# An antibody Fv against a Rhodobacterales DUF3489 domain-containing protein

Target sequence: MTQSSKPKTKKAQLIQMLNRKAGADVATISEKLGWQSHTTRAALTGLRKAGFEISAEKQGQGDPLSYRITAQPADAA

Starting Fv: VH: QVQLVQSGAEVKKPGASVKVSCKAFGYTFTNYALHWVRQAPGQGLEWVGWINPRTGESNYAQKFQGRVTMTRDTSISTAYMELSRLRSDDTAVYYCARISFEALAMDIWGQGTMVTVSS VL: DIQMTQSPSSVSASVGDRVTIACRASESVVEDVNWYQQRPGKAPQLLIYAASRLQSGVPSRFSGSGSGTDFTLTINSLQPEDFATYYCQQNLYDPDTFGGGTKLEIK

Folding the sequences together gives this model.
Amino acid sequence: MTQSSKPKTKKAQLIQMLNRKAGADVATISEKLGWQSHTTRAALTGLRKAGFEISAEKQGQGDPLSYRITAQPADAA
Amino acid sequence: QVQLVQSGAEVKKPGASVKVSCKAFGYTFTNYALHWVRQAPGQGLEWVGWINPRTGESNYAQKFQGRVTMTRDTSISTAYMELSRLRSDDTAVYYCARISFEALAMDIWGQGTMVTVSS
Amino acid sequence: DIQMTQSPSSVSASVGDRVTIACRASESVVEDVNWYQQRPGKAPQLLIYAASRLQSGVPSRFSGSGSGTDFTLTINSLQPEDFATYYCQQNLYDPDTFGGGTKLEIK
């Protein structure tokens, strides 16, 4: 905890991970943020409800879905 | 200035439908999700659903499934909520609200539309 | 659905007092709690987002804290314009849910 600034919120960290070209799967997000898988899935839905467009794609057979932001509200403004 | 302006009060009989409008001013309408929240007289806030104005994607709280439809007309920066098969317990003020990108929360609210359902 | 249990349901306090309002989620919502102020006859206004982040233009006498299930809104040095009803909201899980509200009366 700092007296002059606050750390990024968990949702802000999630947005950064999803803006990477490779995106991120639920397990990776959950590990990085200290979340359970159901929390991560809820947060992805929450971003969609805030106006983000998020793709979910498998990178290969047997791979988990990788999530990536394809559009977000602030980019157009 | 950034604002949401809603249509005027409505009085309806049970079984009718109502369509409330919410017009955006001062910002790019398609860049921000819109949510609808209602408040029965003397009661708290209840989430109804949301729409993405860019895509038209919408989703509703389960208790409203089958009775509510959220649409928009991007050419006039206006969102709509239509509630059908009205009952007396649908009497409420209905608000539209924009989701802030920074806060990921409802930062701009319309003034509210009172819908009264009485026999 | 996540239940948000807000307490007290009402409080009377004097100008200059410190008031604390509690909100408990039925399961962890991490930090995804927002606080709104609603003055009589007006739409709600955002005060606090992400549990503790002050919305632009909101006086610094308002603060929020908590994570997981237990959250608080604190008003330091209560002012006459703070007469309102306050709502917490979780926005992690569908559907978004609000606390029952706390009506603050200033005496």
């Amino acid at each position: 905890m700092t007296q002059s600034s606050k750390p990024k919120t968990k949702k802000a960290q999630l947005i950064q991970m999803l803006n990477r070209k490779a995106g991120a799967d639920v397990a990776t997000i959950s590990e990085k943020l200290g979340w359970q898988s159901h929390t991560t899935r809820a947060a992805l839905t929450g971003l969609r409800k805030a106006g983000f467009e998020i793709s979910a794609e498998k990178q290969g057979q047997g791979d988990p879905l990788s999530y990536r932001i394809t559009a977000q509200p602030a980019d157009a403004a | 200035q950034v604002q949401l302006v809603q249509s005027g009060a409505e009085v309806k009989k049970p079984g009718a439908s109502v369509k409330v409008s919410c017009k955006a001013f001062g910002y790019t309408f398609t860049n921000y999700a819109l949510h609808w929240v209602r408040q029965a007289p003397g009661q708290g806030l209840e989430w109804v659903g949301w729409i993405n104005p860019r895509t038209g994607e919408s989703n509703y709280a389960q208790k409203f499934q089958g009775r509510v439809t959220m649409t928009r007309d991007t050419s006039i920066s206006t969102a709509y909520m239509e509630l059908s098969r009205l009952r007396s317990d649908d009497t409420a003020v209905y608000y539209c609200a924009r989701i802030s990108f920074e806060a990921l929360a409802m930062d701009i609210w319309g003034q509210g539309t009172m819908v009264t359902v009485s026999s | 659905d996540i239940q948000m249990t807000q307490s007290p349901s009402s409080v009377s306090a004097s100008v200059g007092d410190r008031v604390t309002i509690a909100c408990r989620a039925s399961e962890s919502v991490v930090e995804d709690v927002n606080w709104y102020q609603q003055r009589p006859g007006k739409a709600p206004q955002l005060l606090i987002y992400a549990a503790s982040r002050l919305q632009s233009g909101v006086p610094s006498r308002f603060s929020g804290s908590g994570s997981g299930t237990d959250f608080t809104l604190t008003i330091n040095s209560l002012q006459p314009e703070d007469f309102a009803t306050y709502y917490c909201q979780q926005n992690l899980y569908d559907p978004d849910t609000f606390g029952g509200g706390t009506k603050l009366e200033i005496k």

The site took in the target's N-terminal stretch from Lys6 to Lys11, a helix from His38 to Ala50, the nearby strand residue Glu53, and a C-terminal loop around Pro73. The light chain covered the N-terminal stretch and much of the helix, while the heavy chain covered the end of the helix, the strand and the loop.

Binder residues carry H: or L: for the heavy or light chain, and target residues have no prefix. Numbering is sequential along each chain and follows no antibody scheme. All structures and effects on binding were computed, not measured, and may be mistaken. Each variant was compared with the parent, meaning the best design at that point.

## Light-chain contacts with the N-terminal loop and helix

The first variant had methionine in place of L:Arg53 and asparagine in place of L:Asp96. The arginine had lain against Thr9 and the like-charged Lys6 and hydrogen-bonded to the Pro7 backbone, while the aspartate had formed a salt bridge with Lys49. The variant was predicted to bind worse. It gave no reliable pose, so the loss of either polar interaction was only a possible cause.

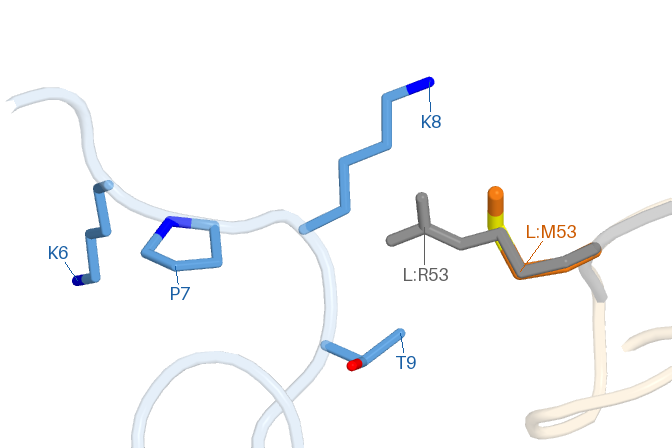
Methionine (orange) in place of L:Arg53 (gray), with target residues Lys6, Pro7, Lys8 and Thr9 in blue. Here and below, any dashes link polar atoms that lie close in one sampled model; the text follows the consensus of the predictions, so the two can differ.

Phenylalanine in place of L:Tyr93 removed the hydroxyl from a residue that had hydrogen-bonded to His38 and Thr39 and rested on Ala42. The swap was predicted to be neutral and was not kept. The new ring touched all three residues, although L:Arg53 lost contact with Thr9 and the L:Asn91 backbone lost its bond to Lys11. Ring packing apparently mattered more here than the hydroxyl.

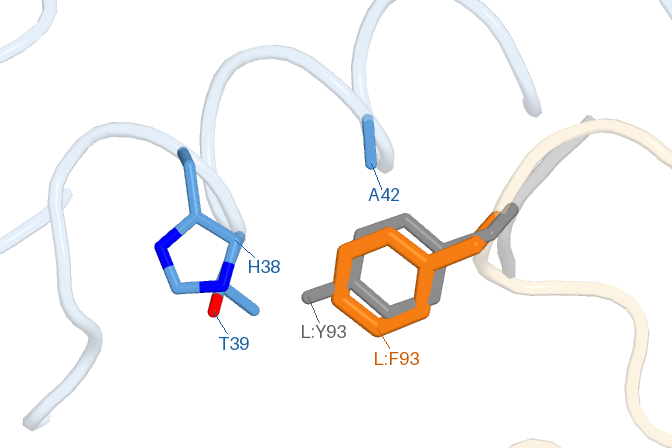
Phenylalanine in place of L:Tyr93, beside target His38, Thr39 and Ala42.

Next came valine in place of L:Leu92, which had sat against Ala42 and Ala43. Predicted affinity was lower, and the complex could not be modelled with confidence. Alanines offer a low, nonpolar surface, and the shorter valine may have been unable to reach it.

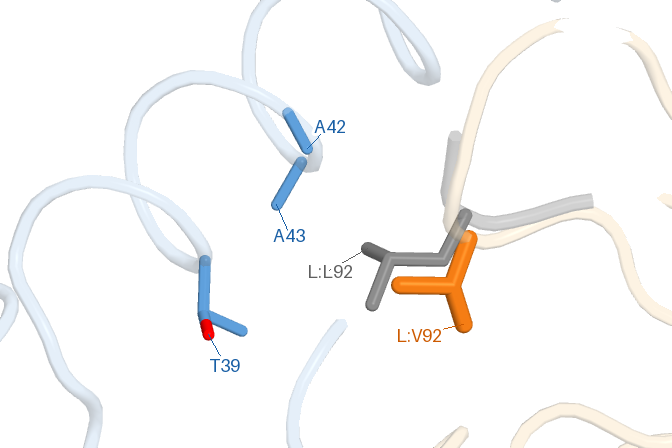
Valine in place of L:Leu92, near target Thr39, Ala42 and Ala43.

## The heavy-chain loops and the surroundings of Lys11

One variant combined aspartate in place of H:Trp50 with tryptophan in place of H:Phe101. The original tryptophan had leaned on Arg48 and Lys49, and the phenylalanine on Phe52, Gln72 and Pro73. The calculation disfavored the pair and left the pose uncertain. Aspartate complements basic neighbors in charge but lacks a broad face for their long side chains, so lost packing was plausible, as was crowding at H:101.

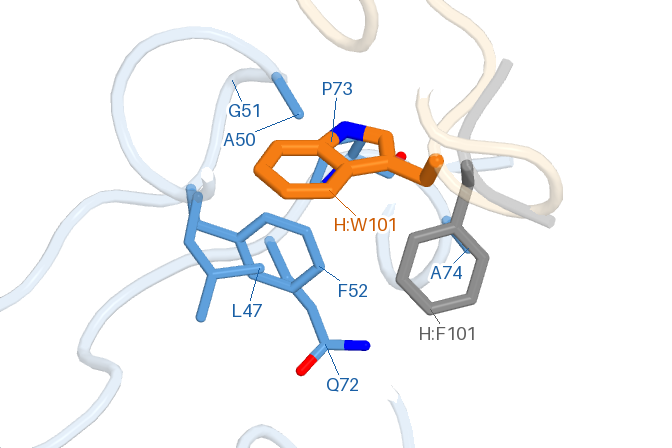
Tryptophan in place of H:Phe101, laid onto the parent's pose, with target residues including Phe52, Gln72 and Pro73.

Aspartate in place of H:Trp50, the neighbor of Arg48 and Lys49, was also paired with tryptophan in place of L:Asp32, which had touched Lys11 and formed a salt bridge with it. This was a poorer predicted binder, with no dependable structure. The swap shared with the previous variant was a natural suspect, but it was never tried alone, and a bulky ring beside Lys11 could also have hurt.

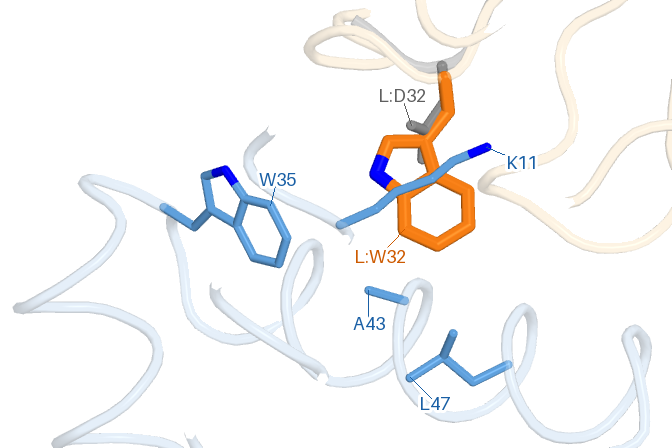
Tryptophan in place of L:Asp32, with target Lys11, Trp35, Ala43 and Leu47.

Glutamine in place of H:Asn52 came with glutamate in place of L:Asn91. The heavy-chain asparagine had only grazed Gly51 and Glu53, and the light-chain one had bonded to Lys11 through its backbone. Predicted affinity fell. No trustworthy pose emerged, and the old contacts did not explain the result.

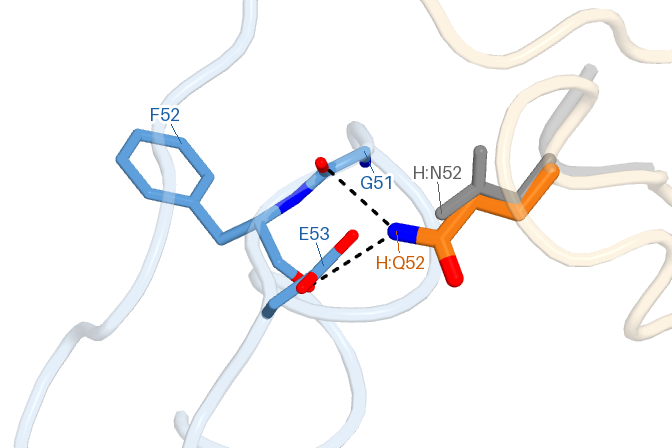
Glutamine in place of H:Asn52, next to target Gly51, Phe52 and Glu53.

Another variant put tyrosine in place of H:Ala33, which had touched Ala50, and valine in place of L:Arg53, which had contacted Lys6, Pro7 and Thr9. It was predicted to bind far worse and could not be placed reliably. A close alanine-to-alanine contact probably left little room for a ring. Valine, like the earlier methionine, also lacked arginine's hydrogen-bond donors, so either swap could have contributed.

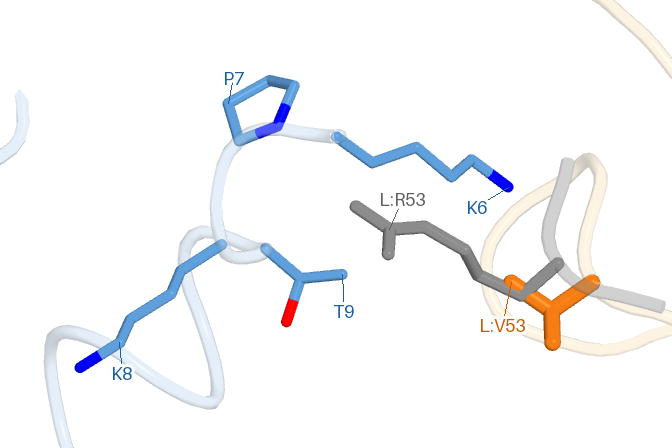
Valine in place of L:Arg53, alongside target Lys6 through Thr9.

Tryptophan in place of H:Leu104 was tried with glutamate in place of L:Ser52. The leucine had rested against Lys11, and the serine's backbone had hydrogen-bonded to Lys6. Together the swaps were predicted to be deleterious. The geometry was unresolved, but since a backbone bond need not depend on the side chain, excess bulk at H:104 was one reasonable guess.

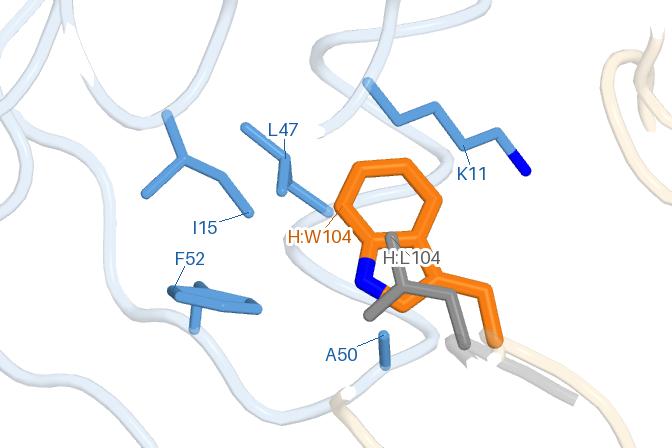
Tryptophan in place of H:Leu104, among target Lys11, Ile15, Leu47, Ala50 and Phe52.

## The pocket around Lys49

With the starting Fv still the parent, threonine was put in place of L:Asp94, which had lain against Lys49 in a salt bridge. This variant was predicted to bind far better and became the parent. Threonine kept the packing and hydrogen-bonded to Lys49. In addition, H:Leu104 reached Ala50 and the L:Tyr93 backbone bonded to Lys49. Elsewhere, Lys11 lost its packing with L:Asp32 and its bond to L:Asn91, and L:Arg53 left Thr9.

Because L:Asp96 already paired with Lys49, a second carboxylate may have cost more in repulsion and lost hydration than it returned. A neutral hydroxyl could engage the lysine at a lower price.

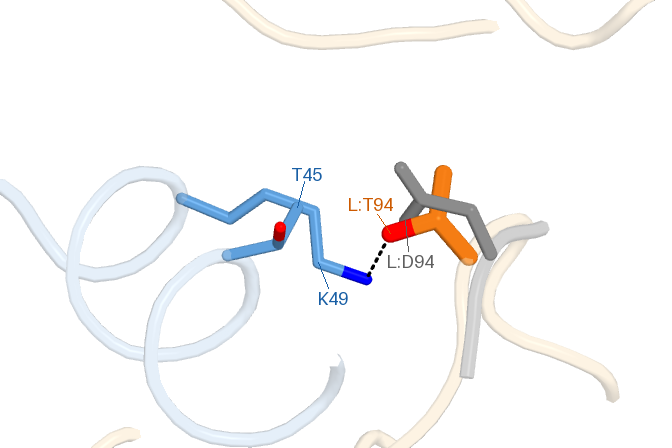
Threonine in place of L:Asp94, with target Thr45 and Lys49.

On this parent, glutamine in place of L:Asp96 changed the remaining salt-bridge partner of Lys49. Predicted affinity was far lower, and no pose was convincing. Together with the earlier variant carrying asparagine here, this suggested that the enclosed lysine needed a countercharge that an amide could not supply.

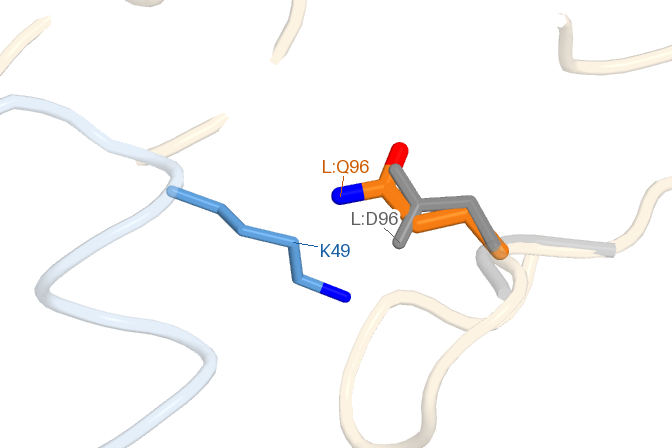
Glutamine in place of L:Asp96, beside target Lys49.

Phenylalanine was then put in place of H:His35, which had touched Lys49 and hydrogen-bonded to its backbone. The calculation strongly disfavored the swap. Although the new contacts were uncertain, phenylalanine is larger and has no ring nitrogen, so it probably left that backbone group without a partner.

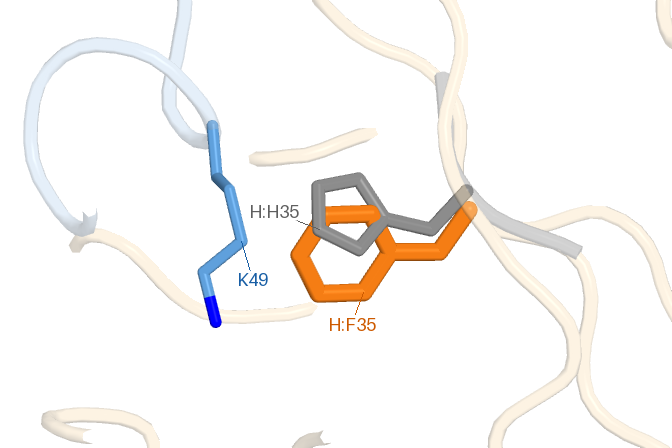
Phenylalanine in place of H:His35, beside target Lys49.

## Ala50, the C-terminal loop and the rim

Threonine in place of H:Ile99 accompanied tyrosine in place of H:Phe101. In the parent, these residues had touched Ala50 and Pro73, respectively. The result was a far poorer predicted binder with no settled pose. Both swaps brought hydroxyls to nonpolar contacts, where burial may have been costly, but their effects could not be separated.

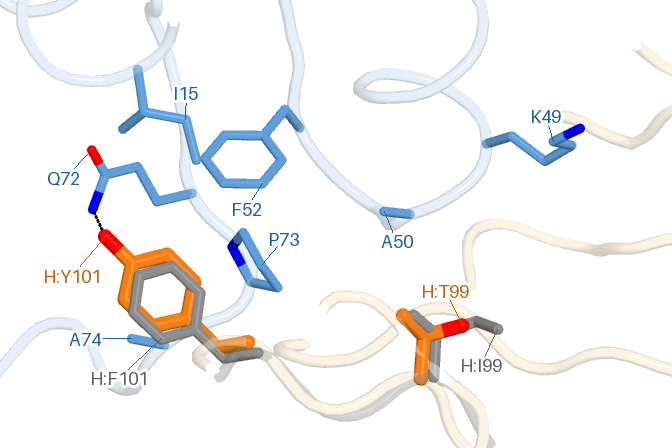
Threonine in place of H:Ile99 and tyrosine in place of H:Phe101, with target residues including Ala50, Phe52 and Pro73.

The next variant had tryptophan in place of H:Tyr32, which had met Ala74 and Asp75, and isoleucine in place of H:Leu104, which had spanned Lys11 and Ala50. It was predicted to bind worse. The tryptophan touched Ala76 instead, and the isoleucine kept only Lys11. L:Asp32 regained its packing against Lys11, but the L:Tyr93 backbone bond to Lys49 disappeared. A looser hold on the end of the helix may have been responsible, though the shift along the C-terminal tail could also have counted.

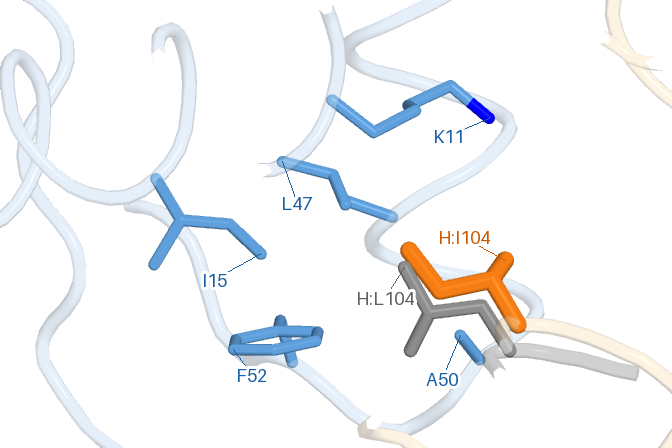
Isoleucine in place of H:Leu104, among target Lys11, Ile15, Leu47, Ala50 and Phe52.

Valine in place of H:Phe101 was combined with phenylalanine in place of L:Tyr93. The heavy-chain ring had rested on Pro73, while the tyrosine had touched Ala42 and bonded to His38 and, through its backbone, Lys49. Predicted affinity was higher, and both swaps were carried forward. Valine contacted Pro73 and Asp75, and the new phenylalanine lay against His38 and Ala42. The light-chain swap had been neutral in an earlier parent, hinting that a compact nonpolar residue suited H:101, but valine was never tested alone.

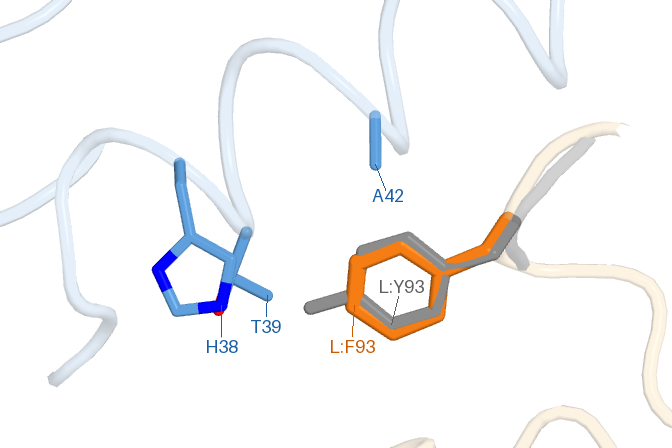
Phenylalanine in place of L:Tyr93, with target His38, Thr39 and Ala42.

Glycine in place of H:Asn31 came with asparagine in place of H:Thr55. The old asparagine had only brushed Pro73 and Ala74, and the threonine had leaned on Glu53. The pair was predicted to be beneficial, and this variant became the parent. Glycine made a backbone-to-backbone hydrogen bond with Ala74, perhaps allowed by its flexibility, and the new asparagine hydrogen-bonded to Glu53. Either bond, or both, could have supplied the gain.

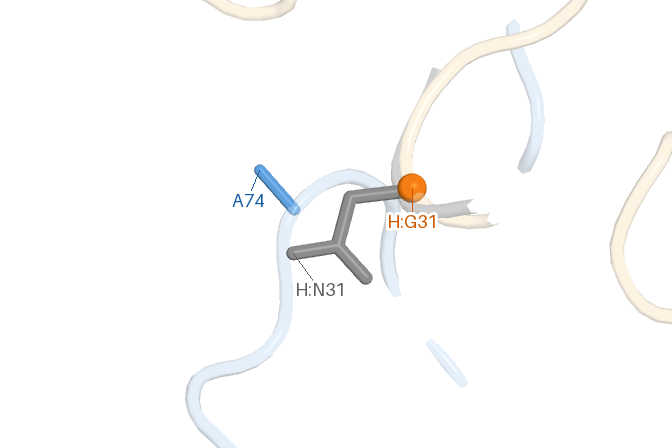
Glycine in place of H:Asn31, next to target Ala74.

Serine in place of L:Asp32, the salt-bridge partner of Lys11, was tried with tyrosine in place of L:Phe93, which had covered His38 and Ala42. Predicted affinity was essentially unchanged, so the parent stayed. Serine and L:Asn91 both hydrogen-bonded to Lys11, and tyrosine bonded to His38 while still touching Ala42. Nearby, L:Val30 traded Lys10 for Thr39, L:Arg53 took over Thr9 from L:Glu31, and L:Ser52 lost its bond to Lys6. These gains and losses may have roughly cancelled.

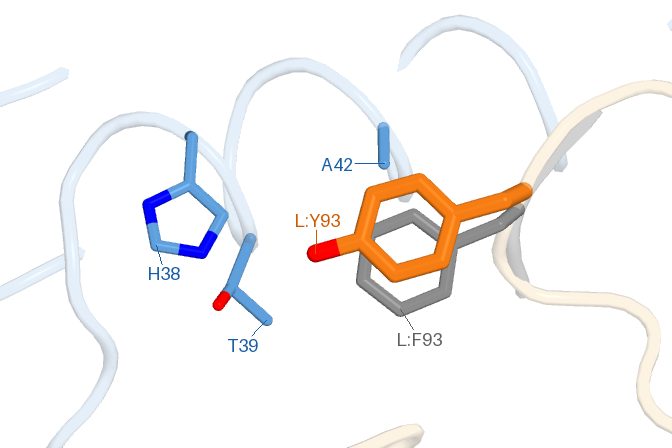
Tyrosine in place of L:Phe93, with target His38, Thr39 and Ala42.

## The whole interface

The best design carried H:Gly31, H:Asn55, H:Val101, L:Phe93 and L:Thr94, and was predicted to bind far better than the starting Fv. Its interface was modelled with confidence.

Best Fv: VH: QVQLVQSGAEVKKPGASVKVSCKAFGYTFTGYALHWVRQAPGQGLEWVGWINPRNGESNYAQKFQGRVTMTRDTSISTAYMELSRLRSDDTAVYYCARISVEALAMDIWGQGTMVTVSS VL: DIQMTQSPSSVSASVGDRVTIACRASESVVEDVNWYQQRPGKAPQLLIYAASRLQSGVPSRFSGSGSGTDFTLTINSLQPEDFATYYCQQNLFTPDTFGGGTKLEIK

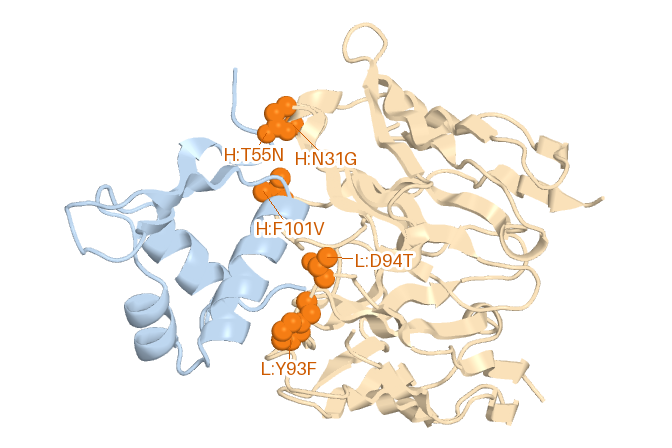
The final complex, with the target pale blue, the binder pale orange, and side chains that differ from the start as orange spheres.

Above all, the predictions favored a well-matched pocket for the target's Lys49: an acid at L:96, neutral threonine at L:94, and histidine at H:35 to bond with the backbone. H:Trp47 and H:Trp50 supplied its aromatic walls. Along the helix, the favored designs kept nonpolar residues against the target's alanines, with L:Leu92 on Ala42 and Ala43, and H:Ala33, H:Ile99 and H:Leu104 around Ala50.

At the rim, on the evidence of paired swaps, the predictions favored compact valine at H:101, glycine at H:31 and a hydrogen-bond donor at H:55, close to the salt bridge between H:Arg54 and Glu53. They accepted either phenylalanine or tyrosine at L:93, and apparently either aspartate or serine at L:32.

The clearest things to avoid, by the calculation, were a second acid at L:94, an amide at L:96, phenylalanine at H:35 and the shorter valine at L:92. Larger rings at H:33, H:101, H:104 or L:32, and polar replacements for H:Trp50 or H:Ile99, appeared only in disfavored pairs, so the case against each was less certain.